Biochemist: How does this starting minibinder sit on its target, anaphase-promoting complex subunit 10 from Sar?

Target: MTTDKEQGDGRREVGDDAVWSLSSAKPGNGVDQLRDNSVDTYWQSDGVQPHLVNIQFSRKMAVKEVALYLDYKLDESYTPKKVAIRSGSTVHDLKEIHVQHIAEPSGWISIPLCSDEEQAPLRTFFLQIVILAMHQNGRDTHIRQVKIYAPRETNVLDWTIPEATTPQFAAYSCIR

Starting binder: MSLKEMEKRVSRLEDAVIRLVRAARKEHGISASNPESERDRRIYELLTEIERQAHRLKALVRKLVDIEEEANQ

This is the structural model for those sequences.
């Protein structure tokens, strides 16, 4: 069965269009594990807090959602409790755009990203996920998967054209 | 042995355990989404527990190092 993430004019995963880096990682537990589509592997940090995931696109990208796979029962004190999302053009101009508190997760955690206008996806060159705290006062962190979603590109012939709008507006309407 | 040296050794032990767990999962064709039998499910659960215990040991040793570092300040 197809996941809910693939239904309709929903979203397109764009993480492969980015260059990924981590503030620290144990060997064998880095970007490859974060992006391998397996929930049995994970990134494990081994450096100073705060722990960072850097996601840099080569062009300005419309991003509507960041998804994290987390499992408190498996990861316990490594499980993120509080994360921030920062956005900018480079690592030098990042602004915090969202803070997410995470109780005891068991699966995918969805973090919607919208501009303050609420009708458009965030447009950015650079995303940073900041692990501000882990449960149980943990020092290092695990994340089992990260996905970055953009609005799905749509073929004009496949759309029902909304009143007085173009297919591009219909695509934006779907991501909200 | 210092607690920092203990942490280094436990960290290497953690690494070795994780590699062994991943190798065992691959050998048995087992993942979170596809245990095919009750035996496979039991093996998966024990491998997962072994992995979790390795992380717990590392976390405890890290706390010992933190206590020592606070005492030296």
């Amino acid at each position: 069965m197809t996941t809910d993430k693939e239904q309709g004019d929903g979203r397109r995963e764009v993480g492969d269009d980015a260059v990924w880096s981590l503030s620290s990682a144990k060997p064998g537990n880095g970007v490859d594990q974060l992006r391998d589509n397996s929930v049995d592997t994970y990134w494990q940090s081994d450096g100073v807090q705060p722990h960072l995931v850097n996601i840099q696109f080569s062009r300005k990208m419309a991003v509507k959602e960041v998804a994290l796979y987390l499992d408190y029962k498996l990861d316990e004190s490594y499980t993120p409790k509080k994360v921030a999302i920062r956005s900018g053009s480079t690592v030098h101009d990042l602004k915090e755009i969202h803070v997410q508190h995470i109780a005891e997760p068991s699966g995918w955690i969805s973090i919607p990203l919208c501009s303050d206008e609420e009708q458009a996806p965030l447009r950015t060159f650079f995303l940073q996920i900041v692990i501000l705290a882990m449960h149980q006062n943990g020092r290092d962190t695990h994340i089992r998967q990260v996905k970055i979603y953009a609005p799905r590109e749509t073929n004009v012939l496949d759309w029902t054209i909304p009143e007085a709008t173009t297919p591009q507006f219909a695509a934006y309407s779907c991501i909200r | 042995m210092s607690l920092k040296e203990m942490e280094k050794r436990v960290s290497r032990l953690e690494d070795a355990v994780i590699r062994l767990v991943r190798a065992a999962r691959k050998e048995h064709g087992i993942s979170a989404s596809n245990p095919e039998s009750e035996r496979d499910r039991r093996i998966y659960e024990l491998l997962t527990e072994i992995e979790r215990q390795a992380h717990r040991l590392k976390a405890l040793v890290r706390k010992l190092v933190d206590i020592e570092e606070e005492a030296n300040q």

Structural biologist: Its first helix lies along the target loop bearing Lys26 and Asn29, while its second crosses target Tyr42, Leu74 and Glu76 and reaches Arg139. All structures and binding outcomes here are computed, not measured. This design is our first reference.

Biochemist: Binder Arg52 rests against target Leu74 and Glu76. What does Arg52Glu do?

Structural biologist: Predicted binding is far weaker, and the variant has no reliable placement. The new negative charge probably repels target Glu76.

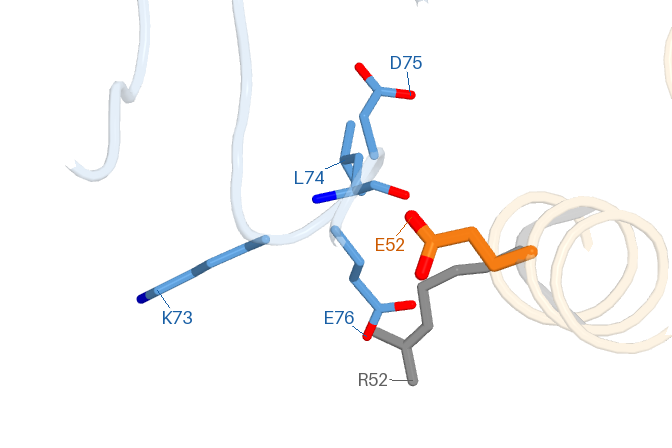
Arg52Glu, with the old side chain gray, the new one orange, and target Lys73, Leu74, Asp75 and Glu76 blue. The close-ups each come from a single predicted structure, whose polar contacts are dashed; the description keeps to bonds found in a majority of the models.

Biochemist: Binder Glu14 forms a salt bridge with target Lys26 and a hydrogen bond with Gln44. How about Glu14Phe?

Structural biologist: It is expected to reduce affinity sharply. No convincing complex forms, plausibly because a phenyl ring can make neither polar interaction.

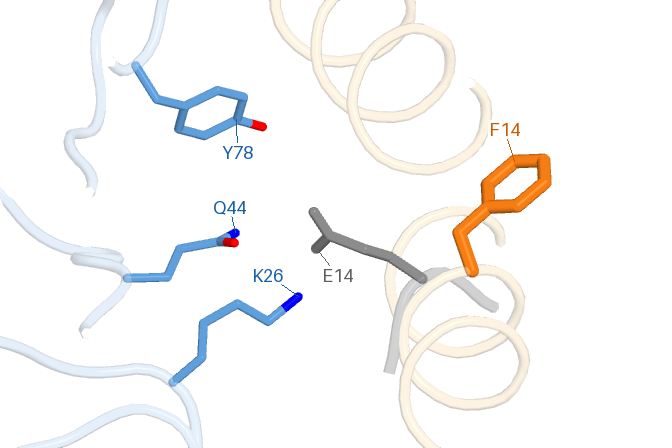
Glu14Phe beside target Lys26, Gln44 and Tyr78.

Biochemist: Binder Ser31 grazes target Asp40, Glu51 hydrogen-bonds to target Tyr42, and His55 engages target Tyr42, Gln44, Tyr78 and His142. What about Ser31Arg, Glu51Ile and His55Asn together?

Structural biologist: The combination is predicted to be very harmful, leaving the binder's position uncertain. Disrupted bonding around target Tyr42 may contribute, but no single swap can be blamed.

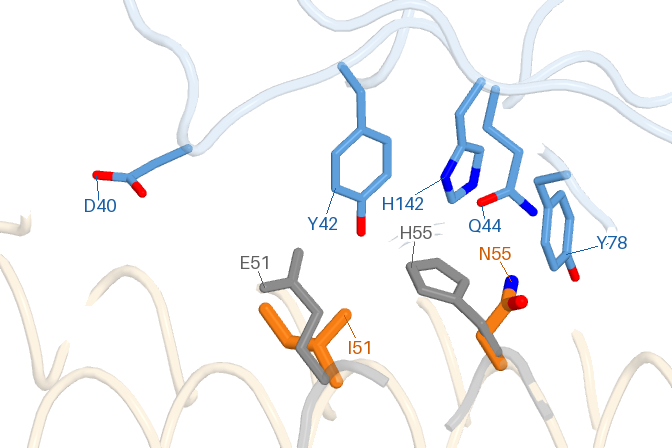
His55Asn and Glu51Ile with target Asp40, Tyr42, Gln44, Tyr78 and His142.

Biochemist: Binder Arg25 lies against target Asp40 and hydrogen-bonds to its backbone. And Arg25Val?

Structural biologist: Predicted binding is weaker. The binder sits differently, and valine makes no lasting target contact, probably for lack of reach.

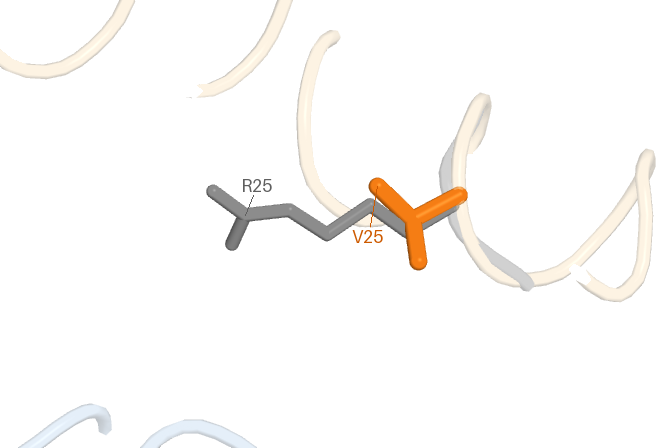
Arg25Val, with the earlier binder overlaid on the variant.

Biochemist: Binder His55 nestles among target Tyr42, Tyr78 and His142, hydrogen-bonding to Tyr42 and Gln44. What happens with His55Ile?

Structural biologist: It is expected to reduce affinity. Isoleucine touches target Asp75 and His142. Binder Glu51 and Lys58 gain contacts, but Glu14 and Arg22 lose hydrogen bonds. Histidine seems to suit this site by combining a flat ring with polar atoms.

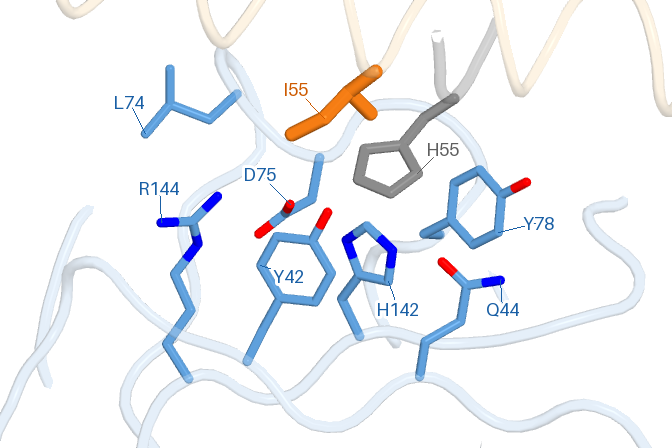
His55Ile among target Tyr42, Gln44, Asp75, Tyr78 and His142.

Biochemist: Back at binder Glu14, the partner of target Lys26 and Gln44, how does Glu14Asn fare?

Structural biologist: Predicted binding is much weaker, with no dependable arrangement. Asparagine is shorter and neutral, so polarity alone appears insufficient.

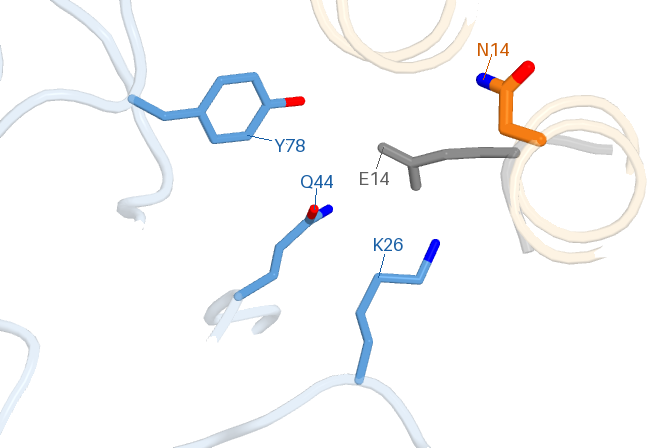
Glu14Asn near target Lys26, Gln44 and Tyr78.

Biochemist: Binder Ile18 only brushes target Asn29 and Tyr42. What does Ile18Leu do?

Structural biologist: It is predicted to be very harmful, and the docking becomes uncertain. Those light contacts don't explain it, though leucine's different branching might fit poorly.

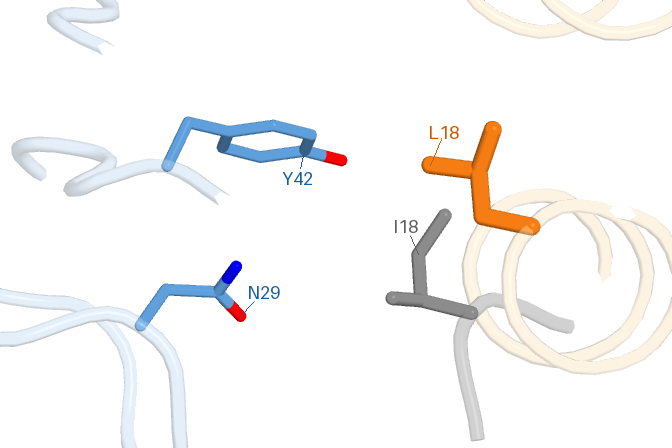
Ile18Leu beside target Asn29 and Tyr42.

Biochemist: And Glu14Leu, again replacing the glutamate that meets target Lys26 and Gln44?

Structural biologist: This is expected to reduce affinity greatly, and no clear binding mode emerges. Aromatic, neutral polar and aliphatic replacements all suffer, suggesting that the carboxylate and its reach matter.

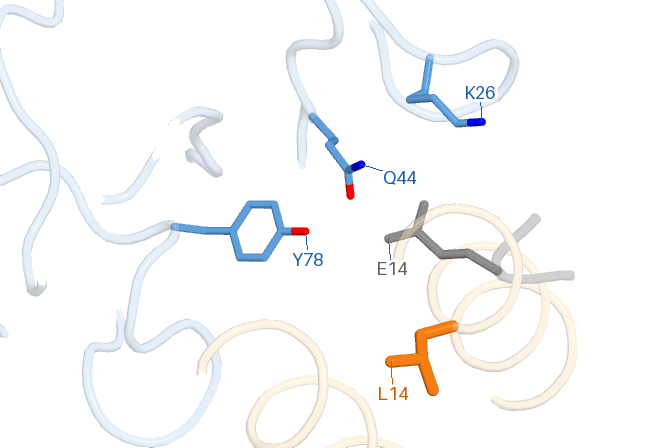
Glu14Leu with target Lys26, Gln44 and Tyr78.

Biochemist: Suppose Ile18Leu, Arg22Thr and Arg25Lys come together. Binder Ile18 skims target Asn29 and Tyr42, Arg22 hydrogen-bonds to target Gly28 and Asn29, and Arg25 holds target Asp40.

Structural biologist: Predicted binding is far weaker, without a trustworthy placement. Losing both arginines may cost hydrogen bonds, but Ile18Leu is damaging by itself, so their share is unclear.

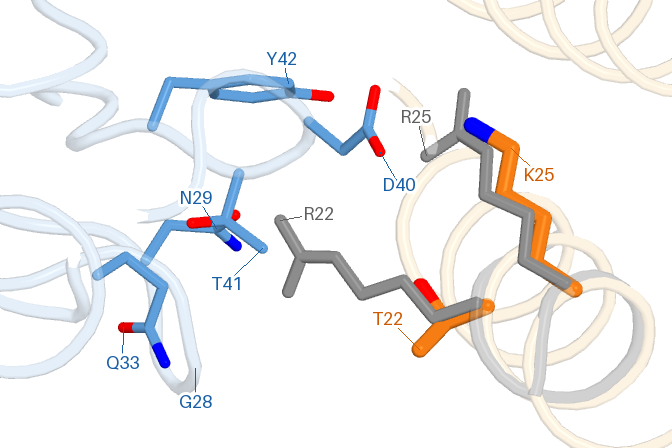
Arg22Thr and Arg25Lys near target Gly28, Asn29, Asp40 and Thr41.

Biochemist: What about Arg22Ala alone, at the residue bonding to target Asn29 and the Gly28 backbone?

Structural biologist: That swap is predicted to be very harmful. Alanine keeps no stable target contact, and binder Arg25 and His55 lose hydrogen bonds to target Asp40 and Gln44, respectively. The long arginine probably anchors this stretch of helix.

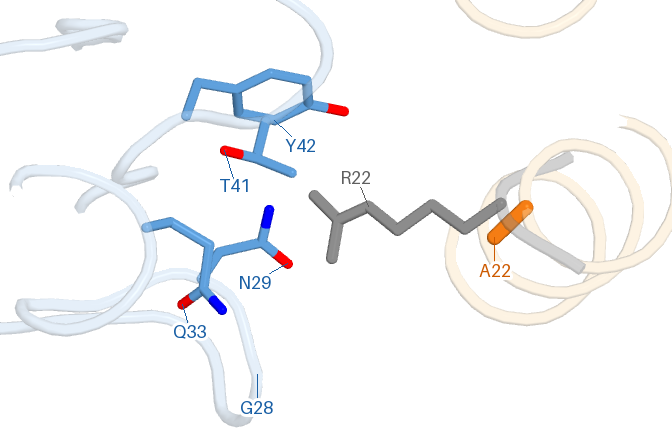
Arg22Ala with target Gly28, Asn29, Gln33, Thr41 and Tyr42.

Biochemist: Binder Asp15 also forms a salt bridge with target Lys26. How does Asp15Tyr compare?

Structural biologist: Predicted binding is much weaker. Tyrosine leans on target Pro27 and hydrogen-bonds to its backbone. Binder Glu14 gains a bond to target Tyr78, but neither position retains its salt bridge to Lys26. The new contacts apparently cannot replace that charge pairing.

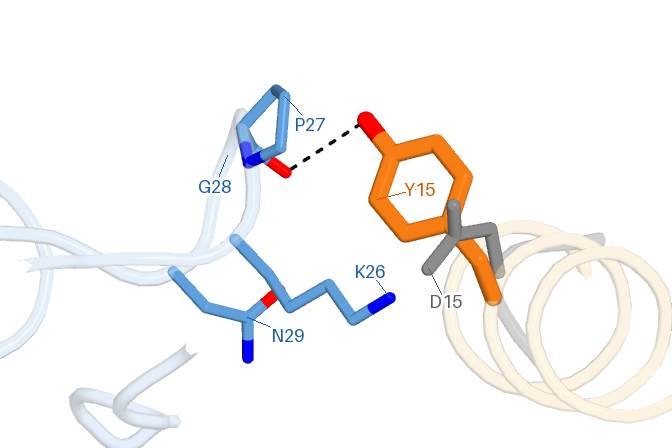
Asp15Tyr beside target Lys26, Pro27, Gly28 and Asn29.

Biochemist: What does Ile18Val do, where isoleucine lightly touches target Asn29 and Tyr42?

Structural biologist: It is predicted to be helpful, and this variant becomes the reference. Valine just grazes target Tyr42, and binder Arg25 loses its bond to the target Asp40 backbone. The contacts don't explain the gain; perhaps a smaller side chain that keeps isoleucine's beta branching fits more easily.

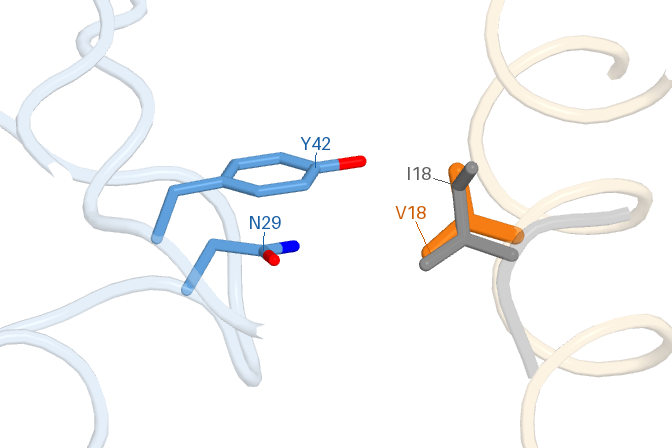
Ile18Val near target Asn29 and Tyr42.

Biochemist: Binder Arg22 bonds to target Gly28 and Asn29, His55 sits among the target's aromatic rings, and Asp66 pairs with target Arg139. What about adding Arg22Ser, His55Gln and Asp66Trp?

Structural biologist: Together they are expected to reduce affinity severely, and the binder cannot be placed with confidence. That fits the earlier sensitivity at positions 22 and 55, but doesn't isolate any of these swaps.

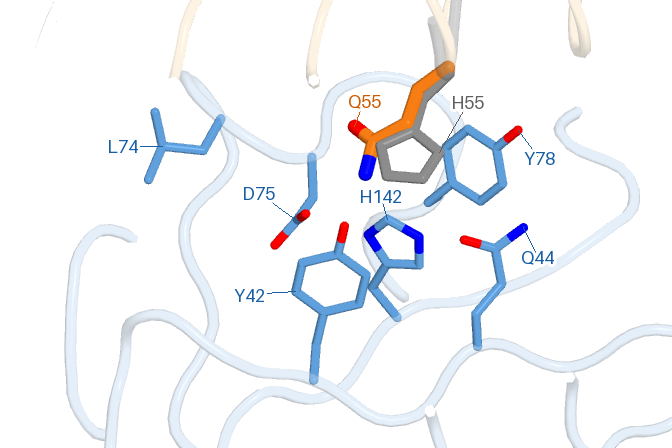
His55Gln among target Tyr42, Gln44, Tyr78 and His142.

Biochemist: Binder Arg62 lies against target Arg139, their positive charges close. What follows from Arg62Val?

Structural biologist: Predicted binding is stronger, so Val62 joins Val18 in the reference. Valine still touches target Arg139, which gains a salt bridge with binder Glu7. Binder Arg25 regains its backbone contact, while His55 loses hydrogen bonds to target Gln44 and Tyr78. Relief of charge repulsion is the likely benefit.

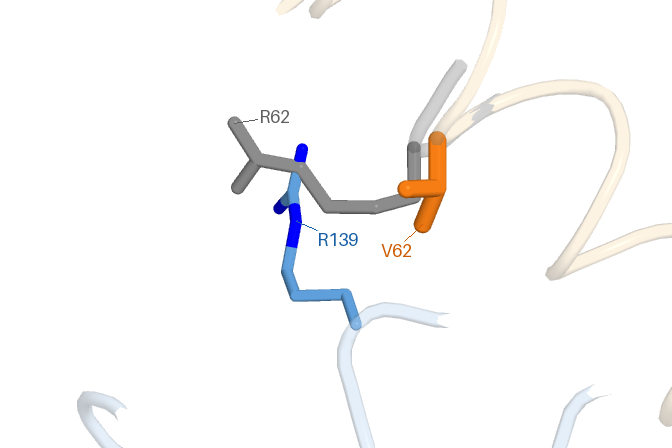
Arg62Val beside target Arg139.

Biochemist: Binder Ser11 hydrogen-bonds to target Lys26, Pro35 has no persistent target contact, and Arg56 forms a salt bridge with target Glu76. How do Ser11Asp, Pro35Leu and Arg56His fare together?

Structural biologist: They are expected to enhance affinity, and all enter the reference. Asp11 forms a salt bridge with target Lys26, Leu35 stays off the interface, and His56 hydrogen-bonds to target Glu76. Binder Thr48 now meets target Leu74, while Arg52 loses its packing against target Glu76. The added charge pairing at Lys26 may help, but the contributions cannot be separated.

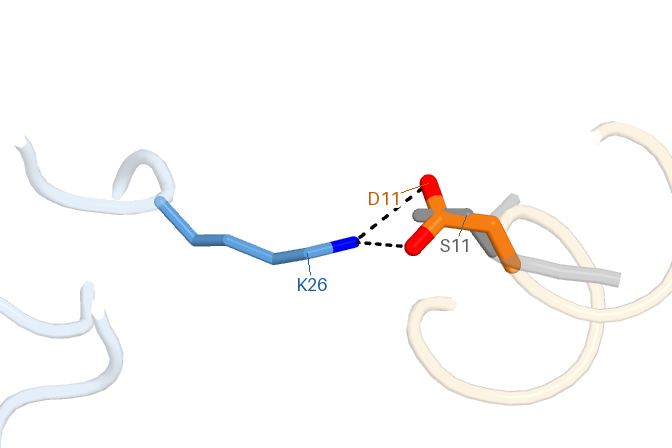
Ser11Asp beside target Lys26.

Biochemist: Which design is best overall?

Structural biologist: The one carrying Ser11Asp, Ile18Val, Pro35Leu, Arg56His and Arg62Val. Its interface is confidently modelled, and its predicted binding is far stronger than the starting design's.

Final binder: MSLKEMEKRVDRLEDAVVRLVRAARKEHGISASNLESERDRRIYELLTEIERQAHHLKALVVKLVDIEEEANQ

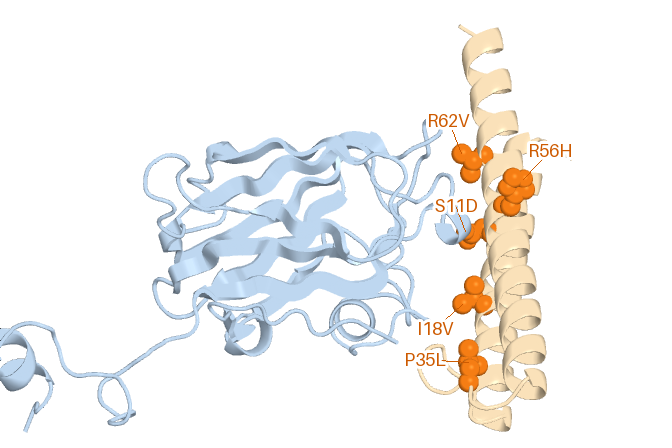
The final complex, with the target pale blue, the binder pale orange and side chains that differ from the start as orange spheres.

Biochemist: So what does this target want from a binder?

Structural biologist: The predictions favor acidic side chains around target Lys26: binder Glu14, Asp15 and possibly Asp11. They favor long arginines at binder positions 22 and 25, reaching target Asn29 and Asp40, and at 52, beside target Leu74 and Glu76. Binder His55 supplies a polar ring among the target's aromatics, while compact valine suits positions 18 and 62.

They argue against an acid at binder position 52, a positive charge facing target Arg139, leucine at binder position 18, and trading the polar anchors for hydrophobic or shorter side chains.